# Mutating a nanobody against YjcQ

The starting design was a nanobody modelled against the strands and adjoining loops of YjcQ, a protein from Bacillota. All structures and binding effects described here were predicted by computation, and none is an experimental finding.

Target sequence: MNRKKIIYSILKEVQEGNEPKAVDYELSQGEFADIAQIIKDEGLLSNVAIAGGRIVWLNASKITLKGIEYLEQNSPLSKTYRGLKEVRDWLKL

Starting nanobody: QVQLQESGGGLVQPGGSLRLSCAASGSDSKFIFMGWYRQDPGKGRELVALIFDNGNTFYAGSVKGRFTISRDNAKNTVYLEMSSLKPEDTAVYYCNAVAPSSSGNIEEFWGQGTQVTVSS

Co-folded model of the target and the binder:
Amino acid sequence: MNRKKIIYSILKEVQEGNEPKAVDYELSQGEFADIAQIIKDEGLLSNVAIAGGRIVWLNASKITLKGIEYLEQNSPLSKTYRGLKEVRDWLKL
Amino acid sequence: QVQLQESGGGLVQPGGSLRLSCAASGSDSKFIFMGWYRQDPGKGRELVALIFDNGNTFYAGSVKGRFTISRDNAKNTVYLEMSSLKPEDTAVYYCNAVAPSSSGNIEEFWGQGTQVTVSS
């Protein structure tokens, strides 16, 4: 349901040099990996590594031009997004 | 070009131990992770254990507490120490390594596999 917002948050945090994790979004490892797989398949981040369909590693990832386009297409989200510490409450809006 | 060379498989009795090794050659690239998968005939490969470039590890629930993964960075070698082996651990074990690439797509490498058989 909140995939668009979660993708936005992951891209924004990676762009800022942070490493978002499943627990930040109250997701299971598998749910987070499913979203990471979408990001990988759409080319929104480079070098996304996913092991066993559940272990996501973003330390080598950088935002791509397509990822930047995603952020621009969803730019109204910037008005309310406040980072990982607030992300759980933000996803409820 | 990266080559992964596995060793250490074999036949062992239940409750026994084995140590698998996998040496990577042919690349200066730093791997994001190295690890082990296993496969039963007619099934997909299942993740067993991973070790990441920062030293963090992951274990499948079925092997946690019995298997230990470790890495010798100087040799680009990953080890899987298997103890308290059970018949359900019988499988072909594959070494896996993953590296970043300049194209933005990760590169994935696999060994040829080594058979582990746990039987009385």

Numbering runs sequentially along each chain, without an antibody scheme. In CDR1, I32 lay against target W57 and A60, and F33 against target A51. In CDR2, L50, F52 and F58 gathered around target I55, while F52 and N54 touched target W57. Framework L47 met target A51 and G52. CDR3 held target N47 through packing by P100 and I106 and backbone hydrogen bonds from S101 and G104.

Each design was made from, and compared with, the best so far, called the incumbent. All mutations were in the binder.

## 1. D53V/G104A/I106T

D53 grazed target W57, G104 shared a backbone hydrogen bond with target N47, and I106 packed against that same asparagine. The design ranked lower and was dropped. A104 kept the bond and touched target S46, while T106 hydrogen-bonded to target K40 and met N47 and A49. These added contacts did not explain the loss.

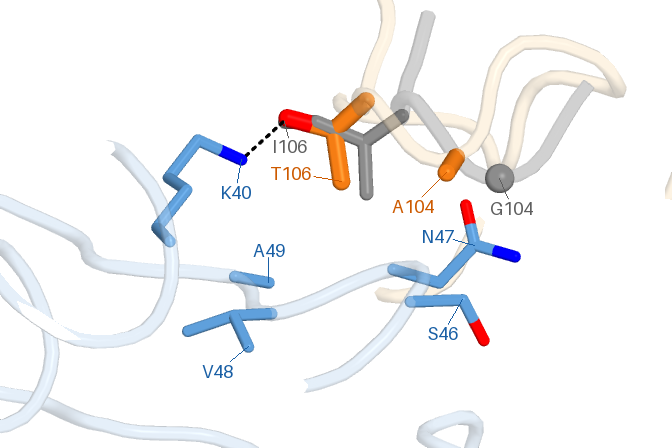
I106T and G104A, with old side chains in gray, new ones in orange, and target K40, S46, N47 and A49 in blue. The close-ups each come from a single predicted structure, whose polar contacts are dashed; the text counts only contacts that most of the models share.

## 2. N54D/N56D/F58Y/G104N

N54 and, more faintly, N56 touched target W57; F58 lay on target I55, and G104 bonded to target N47. Predicted affinity was far lower, so the incumbent stayed. No reliable pose emerged, and the loss could not be assigned to any one mutation.

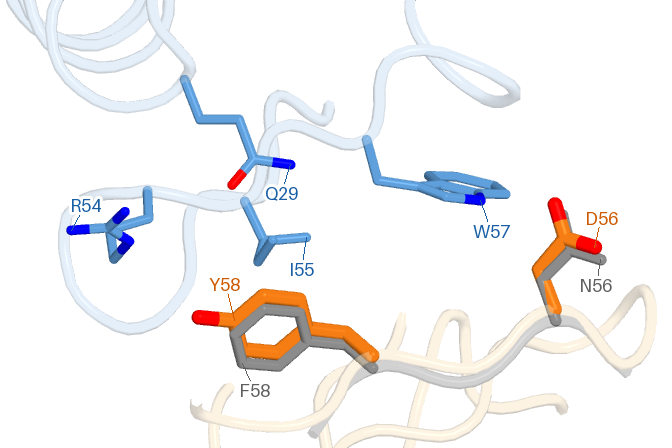
F58Y and N56D beside target Q29, R54, I55 and W57.

## 3. I106A

This mutation shortened the CDR3 isoleucine resting on target N47. It brought a predicted loss and was discarded. A106 still touched target N47 and added a backbone hydrogen bond to it, and binder F33 reached target A49. The larger isoleucine may have buried surface that a methyl group could not.

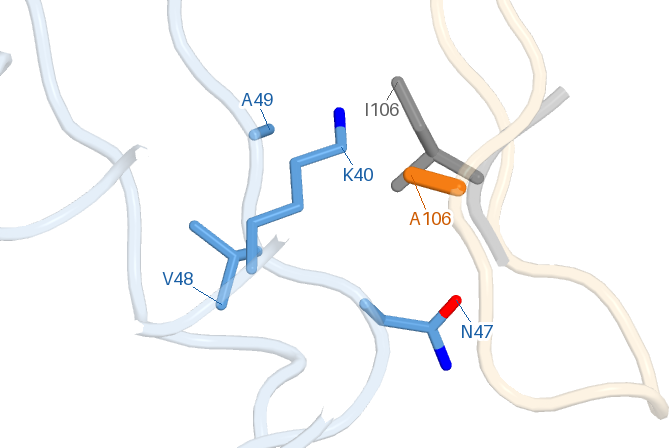
I106A with target K40, N47, V48 and A49.

## 4. F58S

Serine replaced the CDR2 ring that covered target I55. The change was expected to reduce affinity, and F58 was retained. The binder could not be placed with confidence, but this single mutation suggested that a small polar group was a poor substitute for aromatic packing.

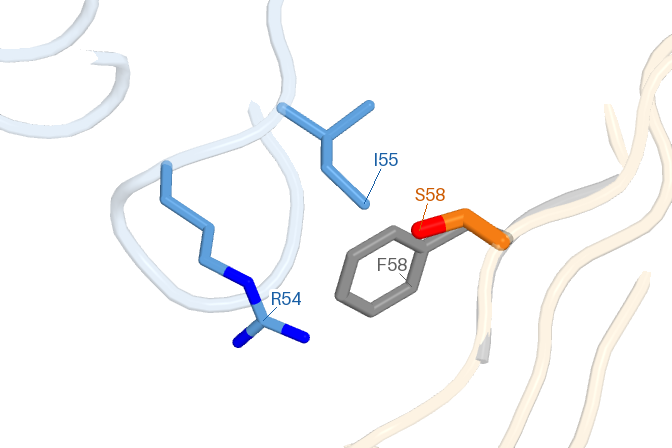
F58S next to target R54 and I55.

## 5. I32V/L50E/N54D/G104I

I32 contacted target W57 and A60, L50 target I55, N54 target W57, and G104 the backbone of target N47. This design ranked below the incumbent and was set aside. It adopted a different pose, with V32 on target W57, E50 hydrogen-bonded to target Q29, and D54 skimming target K21. I104 touched target N47 without the backbone bond. Charging a hydrophobic position such as 50 may have encouraged the move.

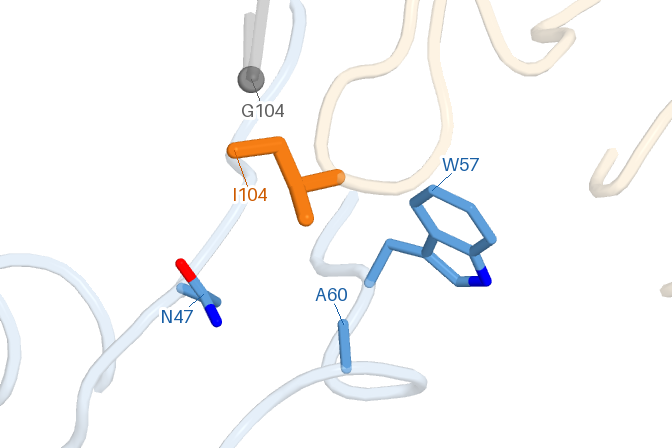
G104I near target N47, W57 and A60, with the old binder overlaid on the new pose.

## 6. L50F/N56L/V98D/I106L

L50 and I106 packed against target I55 and N47, respectively, whereas N56 and V98 only brushed target W57 and A49. The predicted loss was large, and nothing was carried forward. With no dependable pose, crowding by F50 and burial of charged D98 remained only possible causes.

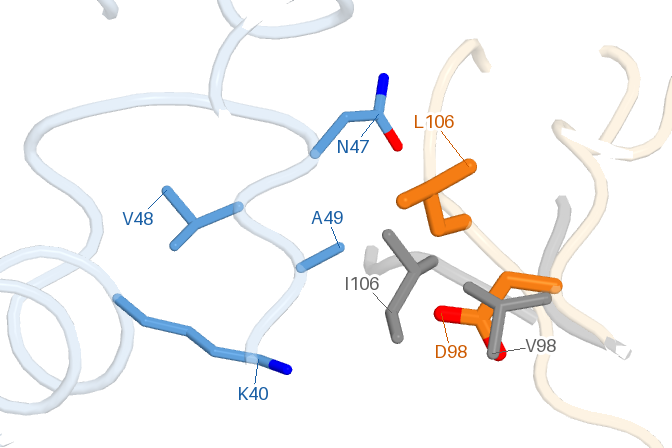
I106L and V98D overlaid on the earlier pose, with target K40, N47, V48 and A49.

## 7. F33M

F33 in CDR1 sat against target A51. With methionine there, predicted affinity was higher, and this design became the incumbent. M33 touched the same alanine, so no new partner accounted for the gain. A flexible side chain may have fitted this strand more closely than a rigid ring.

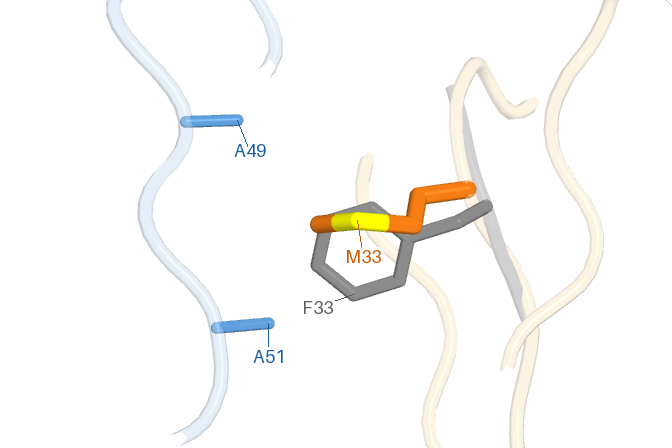
F33M beside target A49 and A51.

## 8. K30R/N56E/F58Y

Neither K30 nor N56 had a persistent target contact in the incumbent, while F58 rested on target I55. The design ranked higher, and all three mutations were kept. Y58 preserved the packing and added a hydrogen bond to target R54, E56 lay against target W57, and R30 remained unengaged. Adding a hydroxyl while keeping the ring plausibly helped, although F58Y had also been in design 2 and was not tested alone.

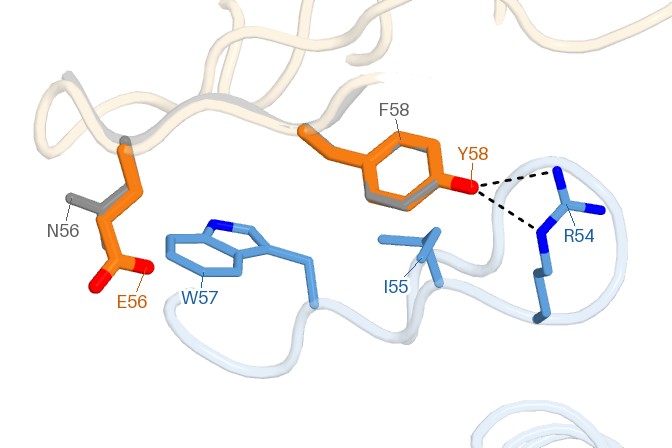
F58Y and N56E with target R54, I55 and W57.

## 9. I32M/F52S/P100E/N105D

I32 touched target W57 and A60, and F52 spanned target I55 and W57. P100 met target N47 and A60, while N105 grazed target N47. The combination ranked far lower and was rejected. Its pose was uncertain, though removing the ring at position 52 may have left the target's hydrophobic patch poorly covered.

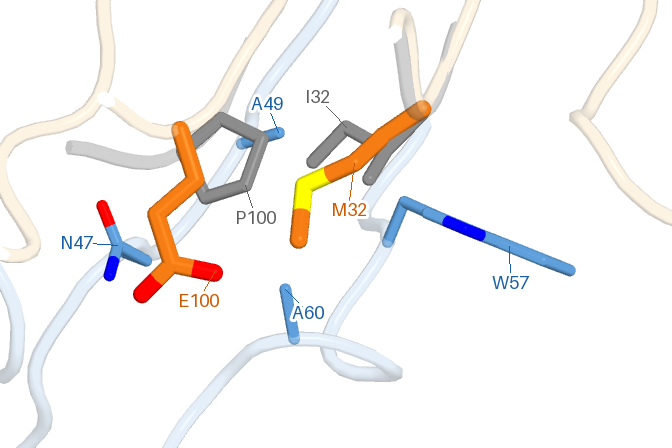
I32M and P100E overlaid on the earlier pose, with target N47, A49, W57 and A60.

## 10. M33F/N54D/P100L/S101G

M33 lay on target A51, N54 on target W57, and P100 on target N47 and A60; the S101 backbone bonded to target N47. These mutations were expected to reduce affinity sharply, and the incumbent stood. No trustworthy pose was obtained. Undoing F33M probably contributed, but the other mutations could have added to the cost.

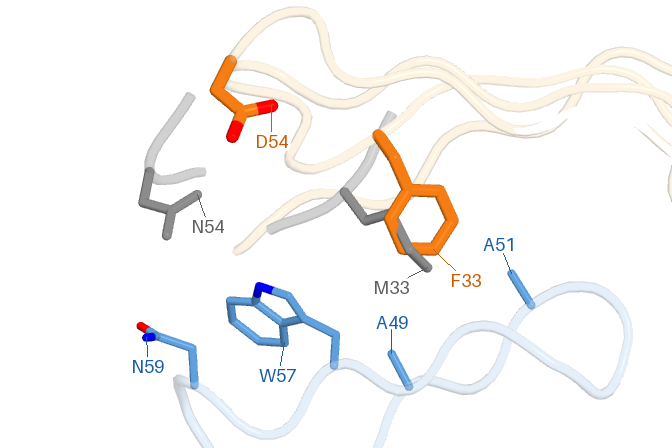
M33F and N54D near target A49, A51, W57 and N59.

## 11. I32V/F52R/N54D/P100L

I32, F52 and N54 all touched target W57, with I32 also on target A60 and F52 on target I55. P100 contacted target N47 and A60. The result was a predicted gain and a new incumbent.

The pose shifted. R52 still packed against target I55 and W57, but also formed a salt bridge with target E19 and a hydrogen bond to the backbone of target V56. It lay near the like charge of target K21, which in turn formed a salt bridge with binder D54. V32 touched target W57, L100 touched target A60, and M33 added target A49, I50 and I55. Binder L47 left target A51, and S101 and G104 lost their bonds to target N47.

Arginine can pack with its stem while pairing its charged tip, and D54 may have offset the nearby repulsion. Such cooperation would fit the lower ranking of earlier N54D designs, which lacked R52, although the pair was not isolated.

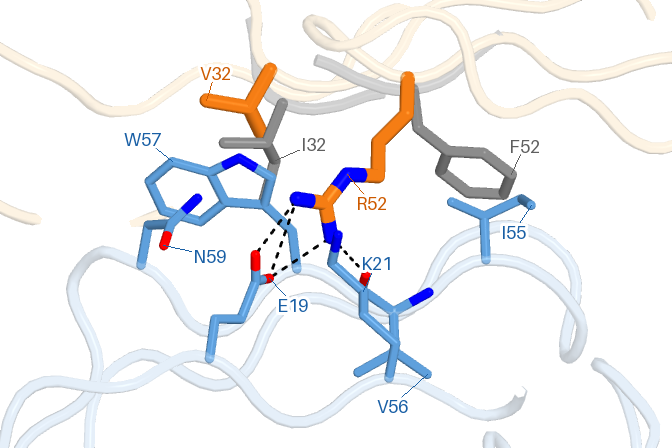
F52R and I32V with target E19, K21, I55, V56 and W57, the old binder overlaid on the new pose.

## 12. R30V/R52S/Y58L/L100F

R30 brushed target W57, R52 engaged target E19, I55, V56 and W57, Y58 contacted target Q29, R54 and I55, and L100 met target A60. Predicted affinity fell steeply, leaving the incumbent in place. The pose was unresolved, but serine and leucine probably could not replace the salt bridge of R52 and the hydrogen bond of Y58.

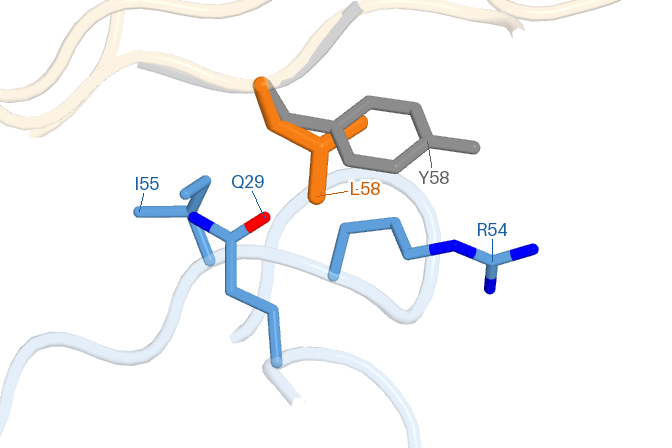
Y58L overlaid on the earlier pose, with target Q29, R54 and I55.

## 13. Y58R

Y58 packed against target Q29, R54 and I55 and hydrogen-bonded to that arginine. This mutation alone ranked far lower, so tyrosine stayed. No convincing pose was found. Losing the ring and bringing positive charge toward target R54 were both likely penalties.

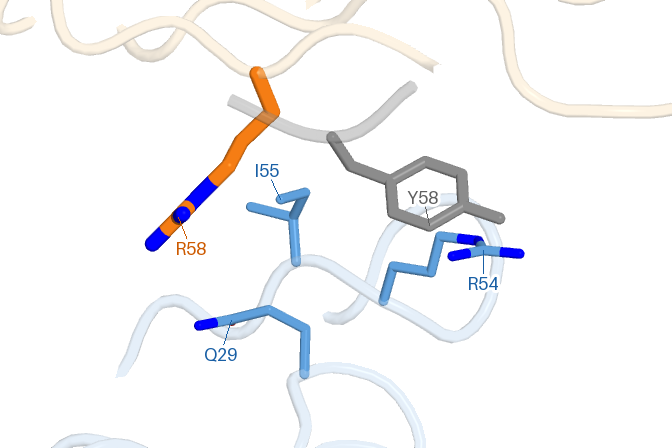
Y58R beside target Q29, R54 and I55.

## 14. S29F/M33I/V98W/S101G

S29 and S101 had no lasting target contacts. M33 touched target A49, I50, A51, I55 and W57, while V98 scarcely reached target A49. The mutations were expected to enhance affinity, and the design became the incumbent.

W98 now covered target A49, I50 and A51, while I33 retained target A51, I55 and W57. F29 and G101 made no steady contact. Elsewhere, binder D53 gained packing with target W57, and the I106 backbone bonded to target N47. The broad indole probably filled space that valine had left open, though its contribution was not separated from the others.

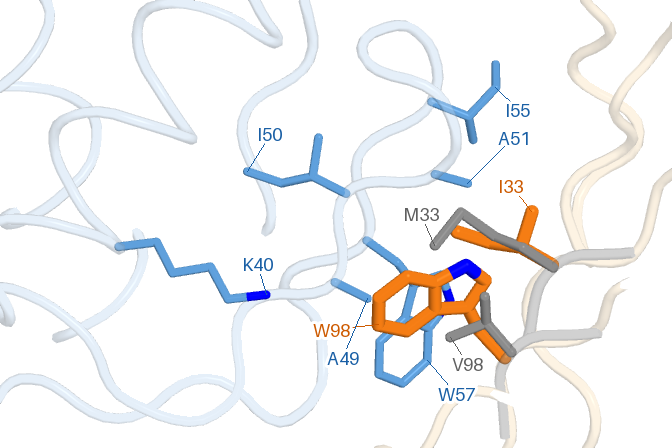
M33I and V98W with target A49, I50, A51, I55 and W57.

## 15. T57L/Y58L/G104S

The backbones of T57 and G104 bonded to target Q29 and N47, respectively, and Y58 engaged target Q29, R54 and I55. Predicted affinity was lower, and the design was not kept. Both backbone bonds survived, but L58 only packed against target R54 and I55. Binder I33 and D53 lost target W57, and L47 lost target G52. The result again suggested a preference for an aromatic ring at position 58.

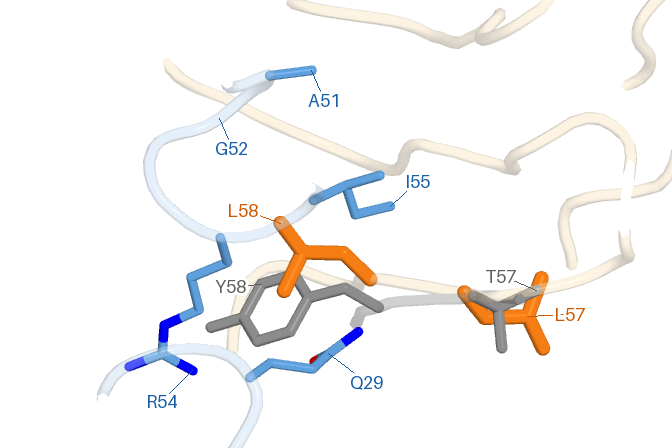
Y58L and T57L near target Q29, G52, R54 and I55.

## 16. V32I/E56D/S102R

V32 touched target W57, E56 hydrogen-bonded to target Q29 and lay on target I55, and S102 had no regular partner. The ranking was essentially unchanged, so the incumbent remained. I32 kept its contact, the shorter D56 only grazed target Q29 and I55, and R102 stayed free. Either the E56 contacts mattered little or another mutation compensated.

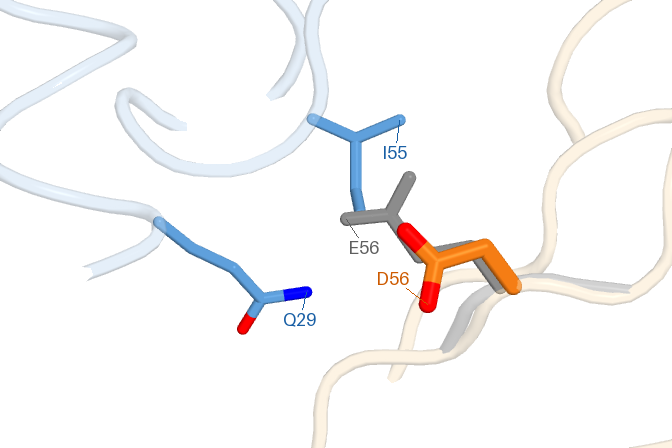
E56D beside target Q29 and I55.

## 17. I33F/L50G/D53G

I33 and L50 both packed against target A51 and I55; I33 also touched target W57, to which D53 hydrogen-bonded. A large predicted loss left the incumbent unchanged. F33 kept target A51 and I55 but lost W57, G50 hardly reached target I55, and G53 disengaged. Binder Y58 lost target Q29 and its bond to target R54, and W98 lost target I50, although Y37 gained packing with target G52. The two glycines probably hollowed out the interface, and phenylalanine had already been less favored than methionine at position 33.

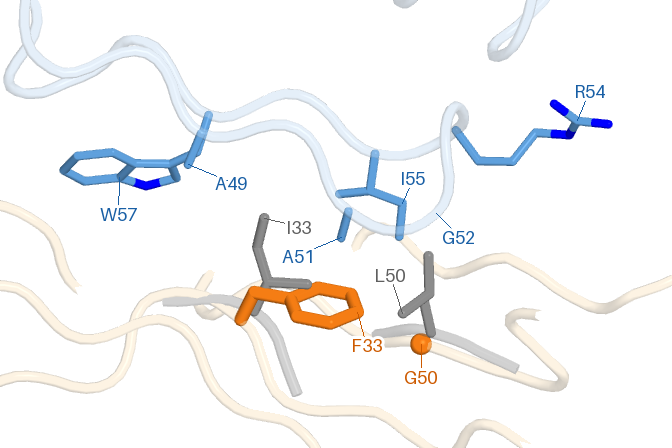
I33F and L50G with target A51, G52, R54, I55 and W57.

## The final design and what the target favors

Design 14 was the best overall and ranked far above the start. It carried S29F/K30R/I32V/F33I/F52R/N54D/N56E/F58Y/V98W/P100L/S101G, and its interface was predicted with confidence.

Final nanobody: QVQLQESGGGLVQPGGSLRLSCAASGSDFRFVIMGWYRQDPGKGRELVALIRDDGETYYAGSVKGRFTISRDNAKNTVYLEMSSLKPEDTAVYYCNAWALGSSGNIEEFWGQGTQVTVSS

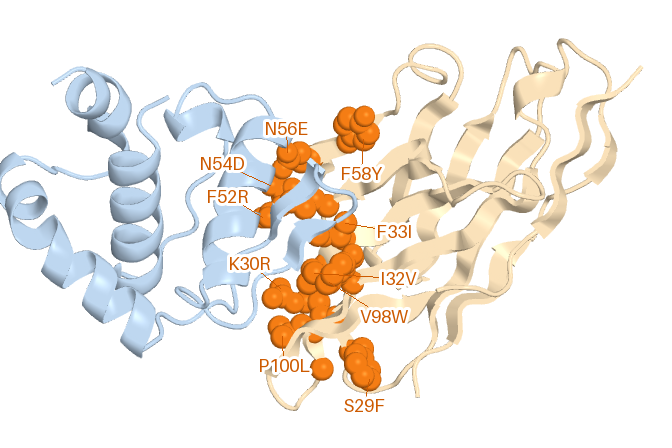
The final complex, with the target in pale blue, the binder in pale orange, and side chains differing from the start as orange spheres.

The predictions favored hydrophobic cover over target A49, I50, A51, I55 and W57. The binder supplied it with valine or isoleucine at 32, isoleucine or methionine at 33, leucine at 50 and tryptophan at 98. Position 58 favored an aromatic ring, with tyrosine also able to hydrogen-bond to target R54.

Around this core, the predictions favored complementary charges, with binder R52 facing target E19 and binder D54 facing target K21. In CDR3, G104 and I106 held target N47 through backbone hydrogen bonds. Single mutations supported the preferences at 33, 58 and 106; the rest were inferred from combinations.

The predictions argued against serine or arginine at 58, alanine at 106 and phenylalanine at 33, and less directly against leucine at 58, serine at 52, glycine or glutamate at 50, and aspartate at 98. New polar contacts tended to accompany predicted gains when the hydrophobic packing beneath them was preserved.